Engineer: This site on a tetratricopeptide repeat protein from the Acinetobacter calcoaceticus/baumannii complex mixes aromatic and aliphatic side chains with charged ones. How does a binder cover the oily surface while satisfying the polar groups beside it?

The target sequence is QFYILHKPFKLIRWFMSHFKFYSALYEEGYGVTQDYKKAFEWYSKAAAQNYTDAQNNLAALYAQGKGVELNNKKAFELYSKAAEQGNEKAQNNLGAIYALGIGVNQDYKKAFEWYSKAAQQENDEAQFTVGMMYYKGEGVQQNNELAEKWLRKAAENGNKDALSLFEE

The starting minibinder, 66 residues long, is PSKEEIKRRADAIDNEAVAKMNAKHAEVKRNLADGSAAARKRIQQLKREQKEVMDDFNRRIKILLQ

Structure prediction before any mutation:
Amino acid sequence: QFYILHKPFKLIRWFMSHFKFYSALYEEGYGVTQDYKKAFEWYSKAAAQNYTDAQNNLAALYAQGKGVELNNKKAFELYSKAAEQGNEKAQNNLGAIYALGIGVNQDYKKAFEWYSKAAQQENDEAQFTVGMMYYKGEGVQQNNELAEKWLRKAAENGNKDALSLFEE
Amino acid sequence: PSKEEIKRRADAIDNEAVAKMNAKHAEVKRNLADGSAAARKRIQQLKREQKEVMDDFNRRIKILLQ
């Protein structure tokens, strides 16, 4: 189906970009739910065409067992593929995978490396996490000056946890 | 039909579906602002209509690629 066109349809991008909005409606009791099995089908096709946002989102479905049986190894492989191609959300998620040991052995040094790549791409969650890793000395030599630098960057990008650290 | 013509027709079907989804999404947002019981029911119907847009897209693409 997608083979002839050589790129994902815009409809797939629409679907992916609105997933969080409609998931929030379900949580607020509007009775609208995401069709995770349909998402799995669409993301699988787009991921096969090397669309990195789809690889990241498909990995999340495997990590959560939504629309497909939970599979942390497959989630790790897909997050890794997207992260190696520069996808900042996947880099942040892969950092979390290593930090928590999900589908791989826990490895704070590798977590720091991936979080740092996401942080350099202005991912505020990764910037906060890198700041905290410097503060605690997790996966990197402890350093309060660098910790504050990254935490301030996260706050500048609107990260609420970082903002709360700098409130009086 | 040529490979290029198939691409043009697929792009047209894709653009039409996205436009319909955007219009229905905008209506969902308006009904969220309303908040009434009728607005809540309309949101559920709009989600069903969005599913119909997606199903129609899949059907038309399948026919096009035969």

Analyst: It meets the site with two helices. Every structure and effect described here is a prediction, and none rests on a binding measurement.

Engineer: Each trial alters the current lead, initially the starting design. What does Asp14→Asn do in the binder's first helix?

Analyst: Asp14 lies against target Phe9 and Lys10 and hydrogen-bonds to the backbone of Lys10 and Leu11. The replacement is expected to hurt. The variant has no reliable placement on the target, so any reason is an inference: backbone NH groups at the start of a target helix may prefer a carboxylate to a neutral amide.

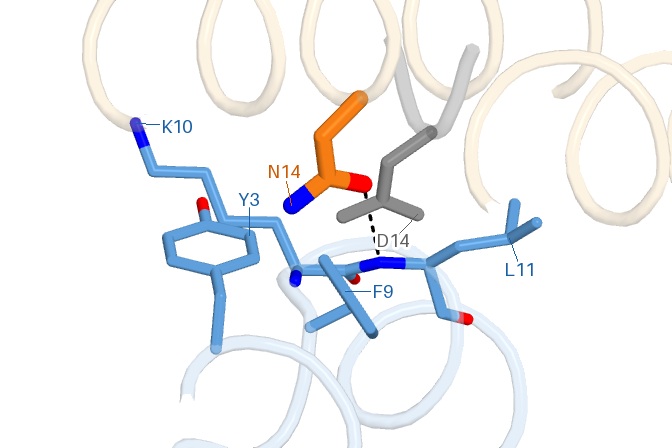
Asp14→Asn near target Phe9, Lys10 and Leu11, with the old side chain gray, the new one orange and target residues blue. Throughout, dashed lines are the polar contacts of just the one model drawn; the text counts only contacts that most of the models share.

Engineer: What about Asn22→Leu with His25→Val?

Analyst: In the first helix, Asn22 hydrogen-bonds to target Trp14, while His25 sits among target Trp14, His18, Phe21 and Tyr22, bonding to that tyrosine. The pair scores below the current lead and leaves the binding geometry uncertain. Neither new side chain can hydrogen-bond, a plausible cost, but their effects cannot be separated.

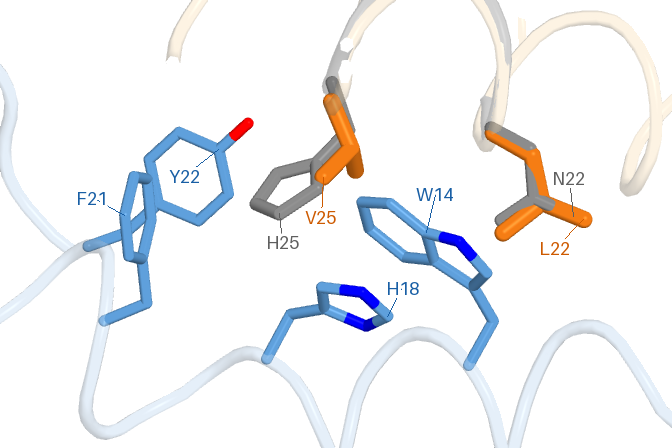
Asn22→Leu and His25→Val, overlaid on the earlier pose, with target Trp14, His18, Phe21 and Tyr22.

Engineer: And Met21→Glu, in the same helix?

Analyst: Met21 rests on target Trp14. Predicted affinity falls, and no dependable complex emerges. A carboxylate probably pays too much to shed its water against an indole ring.

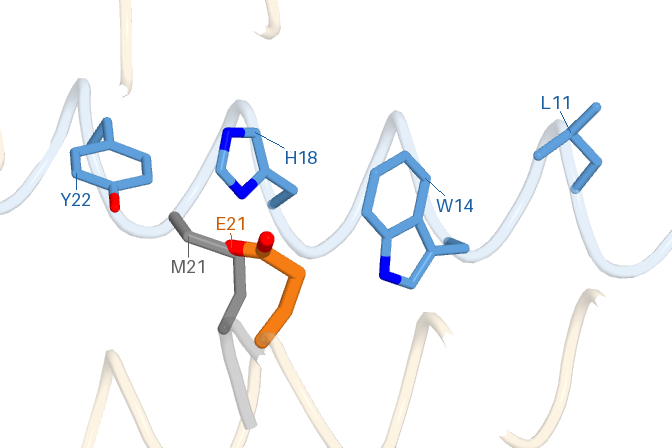
Met21→Glu with target Leu11, Trp14, His18 and Tyr22.

Engineer: On the second helix, how do Phe57→Val and Lys62→Asn fare?

Analyst: Phe57 contacts target Phe9, Leu11 and Trp42, whereas Lys62 has no regular partner. This variant is predicted to bind worse, with its position unresolved. Valine may be too short to span that hydrophobic cluster, though asparagine could also weaken the helix.

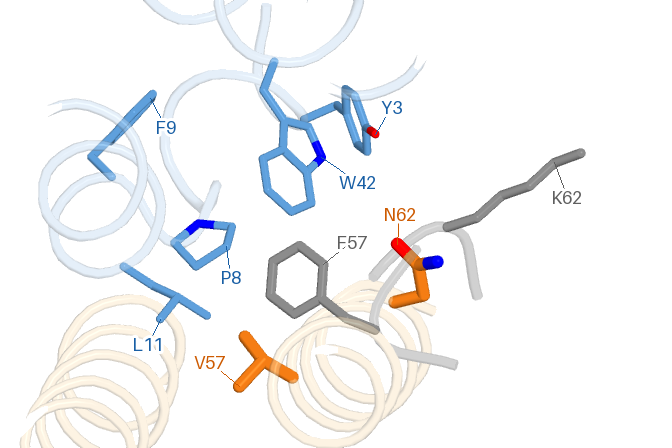
Phe57→Val and Lys62→Asn with target Phe9, Leu11 and Trp42.

Engineer: What happens with Lys29→Phe and Gln50→Trp?

Analyst: Lys29, on the first helix, grazes target Phe21, and Gln50, on the second, hydrogen-bonds to target Tyr22. The combination is inferior by the score. Its contacts are uncertain, but tryptophan might crowd the site or forfeit that bond. The phenylalanine's share is unknown.

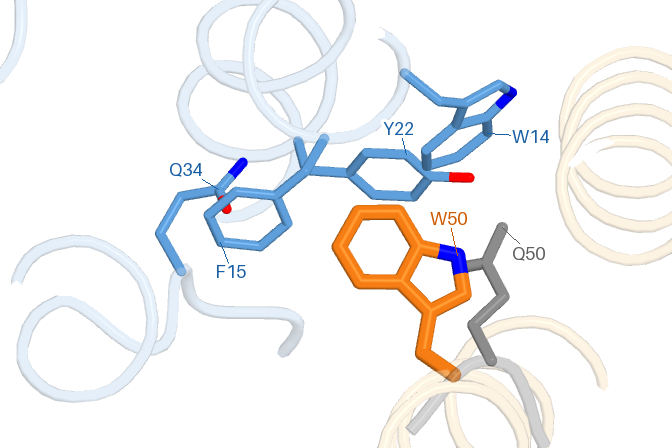
Gln50→Trp, overlaid on the earlier pose, with target Trp14, Phe15, Tyr22 and Gln34.

Engineer: And Leu32→Arg together with Ile43→Tyr?

Analyst: Leu32, on the first helix, covers target Phe21, Leu25 and Tyr30, and Ile43 meets that same tyrosine from the second. Together the replacements are expected to hurt. No clear docking arrangement appears. Added charge, added bulk or both may disturb this nonpolar patch.

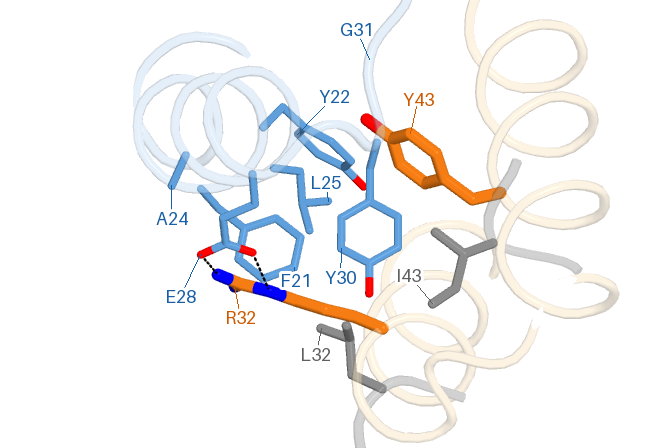
Leu32→Arg and Ile43→Tyr with target Phe21, Leu25 and Tyr30.

Engineer: What does Val28→Thr do?

Analyst: Val28, in the first helix, touches target Phe21 and Tyr22. Threonine scores below it, without a trustworthy bound structure. The two have nearly the same shape, so the likely cost is putting a hydroxyl where a methyl meets aromatic rings.

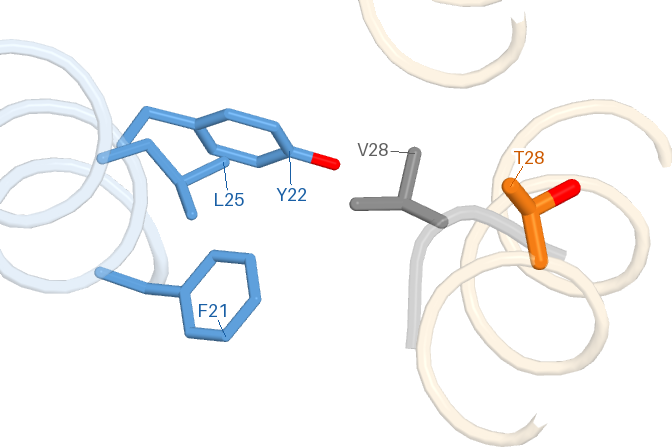
Val28→Thr, overlaid on the earlier pose, with target Phe21, Tyr22 and Leu25.

Engineer: The starting design is still the current lead, then. What about Lys51→Tyr?

Analyst: Lys51, on the second helix, makes no consistent target contact. Predicted affinity rises sharply, and this variant becomes the current lead. Tyr51 hydrogen-bonds to target Asp35 and lies against both Asp35 and Lys38. Binder Ala10 also gains contact with target Phe9, and binder Lys47 with target Tyr22. The ring probably supplies a broad packing surface while holding its hydroxyl toward the aspartate.

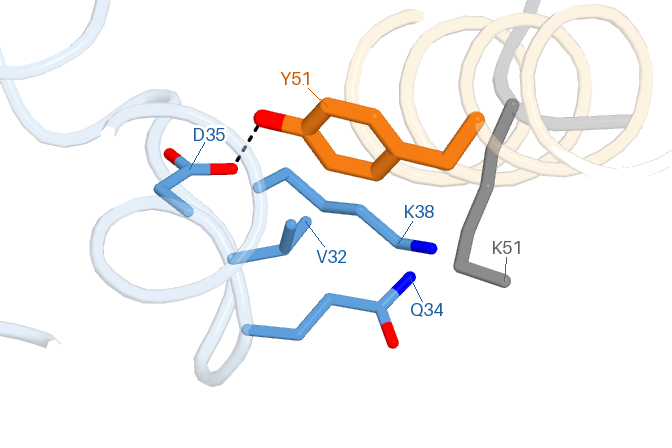
Lys51→Tyr with target Val32, Gln34, Asp35 and Lys38.

Engineer: With Tyr51 in place, what follows from Asn58→Glu and Ile63→Lys?

Analyst: Both are on the second helix. Asn58 now only brushes target Phe2, Glu41, Trp42 and Lys45, and Ile63 has no stable contact. The pair is superior by the score, and both carry forward. Glu58 leans on target Trp42 and hydrogen-bonds to it, while binder Tyr51 adds a bond to the backbone of target Asp35. Glutamate's longer reach may explain the gain, but Lys63, still without a partner, could contribute by suiting an exposed surface.

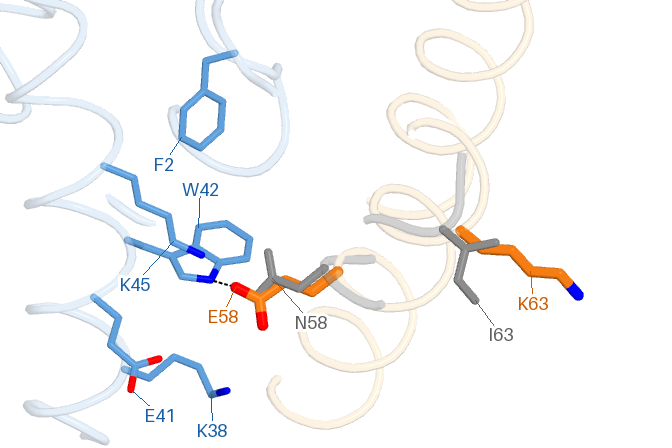
Asn58→Glu and Ile63→Lys with target Phe2, Glu41, Trp42 and Lys45.

Engineer: How does Ile61→Met compare?

Analyst: Ile61, near the end of the second helix, sits against target Phe9. Methionine is predicted to bind far worse, and the complex is poorly defined. A flexible chain may fit less snugly than a branched one, though that contact hardly explains so large a drop.

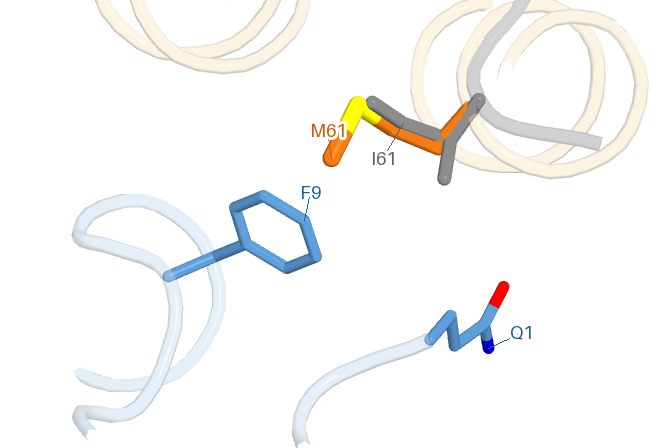
Ile61→Met, overlaid on the earlier pose, with target Gln1 and Phe9.

Engineer: What about Val28→Ile plus Tyr51→Glu?

Analyst: Val28 touches target Phe21 and Tyr22. Tyr51 lies along target Asp35 and Lys38, here bonding to Gln34 and the Asp35 backbone. The variant scores far below the current lead and cannot be placed reliably. Losing the ring and bringing an acid near target Asp35 is a plausible cause, but isoleucine's extra bulk may matter too.

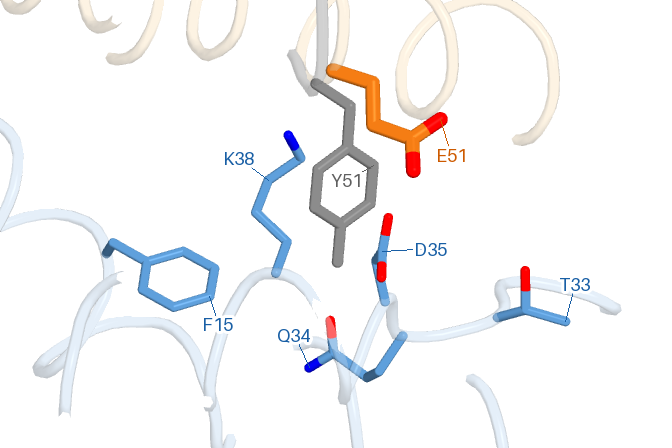
Tyr51→Glu, overlaid on the earlier pose, with target Gln34, Asp35 and Lys38.

Engineer: And Phe57→Tyr?

Analyst: Phe57 still contacts target Phe9, Leu11 and Trp42. Adding the hydroxyl is expected to hurt. Tyr57 bonds to the backbone of target Pro8 and keeps Leu11 and Trp42, but loses Phe9. Binder Asp14 also loses that phenylalanine, and binder Gln44 and Tyr51 lose bonds to the target backbone. Accommodating the hydroxyl seems to shift the interface, costing more than the new bond returns.

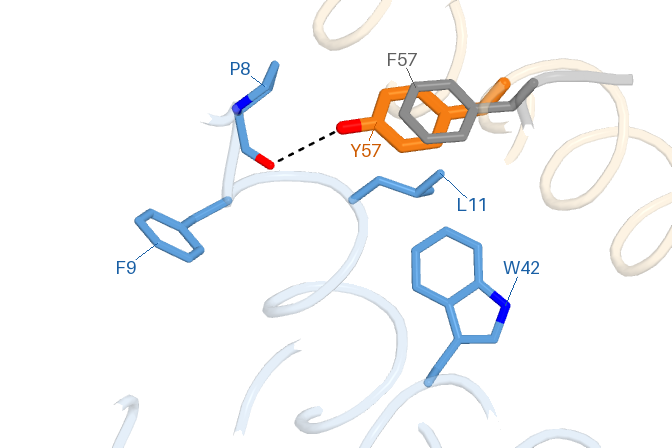
Phe57→Tyr with target Pro8, Phe9, Leu11 and Trp42.

Engineer: What does Asp34→Glu do?

Analyst: Asp34, in the first helix, has no persistent target contact. The replacement is expected to help and joins the current lead. Glu34 has no partner either, so direct contacts do not explain the gain. Elsewhere, binder Lys29 settles against target Phe21, and binder Gln44 reaches target Val32 while moving its backbone bond from target Tyr30 to Gly31. Binder Lys7 and Val28 lose touch with target Leu5 and Tyr22, respectively.

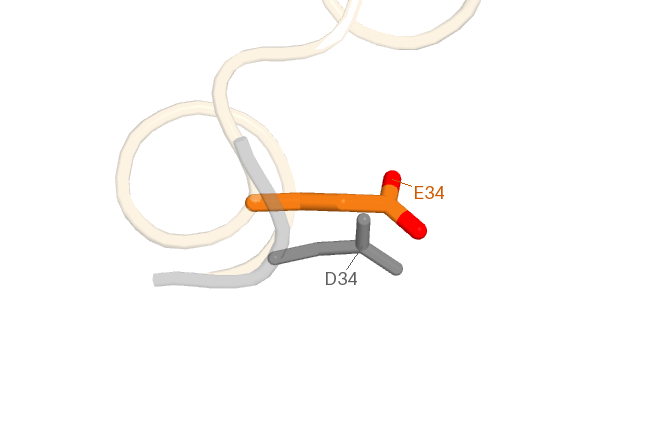
Asp34→Glu, with no target residue near enough to draw.

Engineer: How about Tyr51→Phe?

Analyst: Tyr51 now contacts target Val32, Gln34, Asp35 and Lys38, with a hydrogen bond to Asp35. Predicted affinity falls. Phe51 lies against target Phe15, Asp35, Lys38, Ala39 and Trp42 but lacks that bond. Binder Met54 gains contact with target Leu11, and binder Asp55 a bond to target Trp42, while binder Gln44 and Lys47 lose bonds to the loop at target Tyr30 and Gly31. The hydroxyl probably anchors the ring and helps align the second helix.

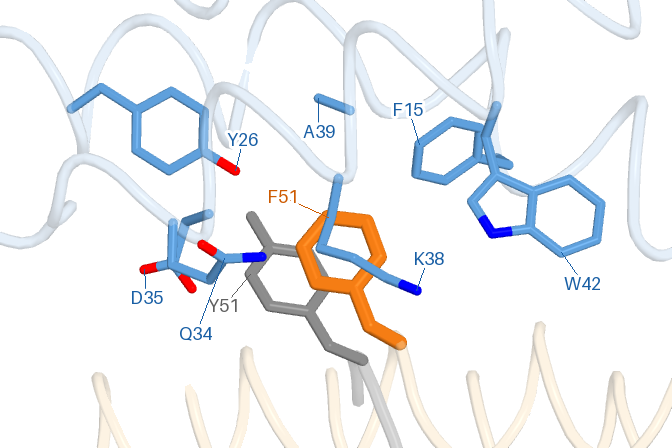
Tyr51→Phe with target Phe15, Asp35, Lys38, Ala39 and Trp42.

Engineer: What happens with His25→Ile?

Analyst: His25 remains among target Trp14, His18, Phe21 and Tyr22, bonded to the tyrosine. Isoleucine is far inferior by the score, with no convincing bound arrangement. This aromatic cluster appears to favor a flat ring that can hydrogen-bond, which also fits the earlier paired trial with valine here.

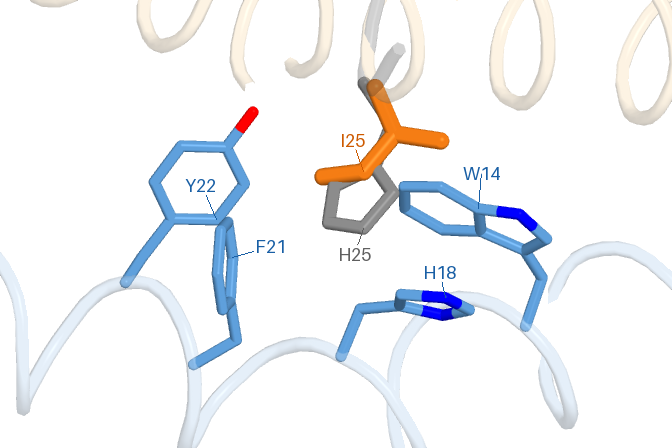
His25→Ile with target Trp14, His18, Phe21 and Tyr22.

Engineer: And Lys7→Glu on the binder?

Analyst: This first-helix lysine sits near the target's own Lys7, putting two positive charges together. Predicted affinity is essentially unchanged, so the current lead stays. Glu7 skims target Leu5 and His6, and binder Ile61 gains contact with target Phe2. No salt bridge appears, and water may already screen the original repulsion.

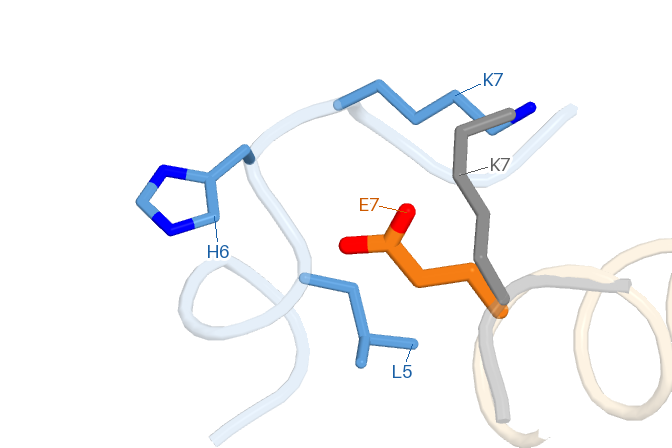
Binder Lys7→Glu with target Leu5, His6 and Lys7.

Engineer: Which design comes out best overall?

Analyst: The one carrying Lys51→Tyr, Asn58→Glu, Ile63→Lys and Asp34→Glu. It is predicted to bind far better than the start, with a confidently modelled interface.

Its sequence is PSKEEIKRRADAIDNEAVAKMNAKHAEVKRNLAEGSAAARKRIQQLKREQYEVMDDFERRIKKLLQ

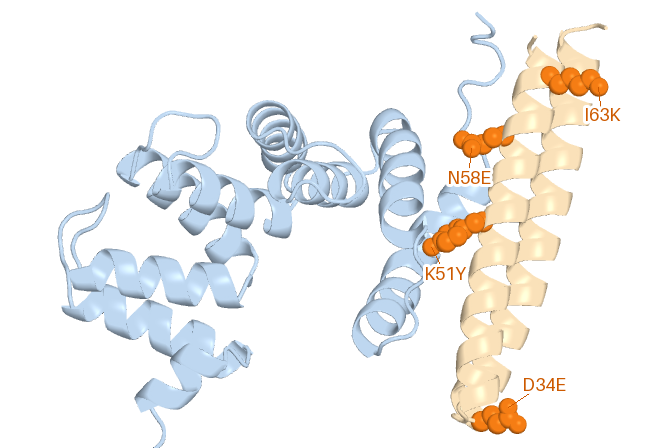
The whole final complex, with the target pale blue, the binder pale orange and side chains that differ from the start as orange spheres.

Engineer: So what does this target want from a binder?

Analyst: The predictions favor close nonpolar packing with a few well-placed polar groups. On the first helix, that means Asp14 at the backbone of target Lys10 and Leu11, Met21 on target Trp14, His25 in the aromatic cluster and Val28 on target Phe21. Paired trials give weaker support for keeping binder Asn22 and Gln50 as hydrogen-bond partners, and binder Leu32 and Ile43 around target Tyr30.

On the second helix, they favor Tyr51 with both ring and hydroxyl beside target Asp35, Phe57 against target Phe9, Leu11 and Trp42, and branched Ile61 on target Phe9. Binder Glu58 forms a salt bridge with target Lys45 in the final model, though its benefit is seen only alongside binder Lys63. Binder Glu34 is favored for no evident contact reason.

The predictions argue against putting charge or hydroxyls into the nonpolar contacts, neutralizing binder Asp14 or making binder His25 aliphatic. They also warn that a similar side chain is not automatically safe, since even conservative replacements at binder positions 51, 57 and 61 are expected to hurt.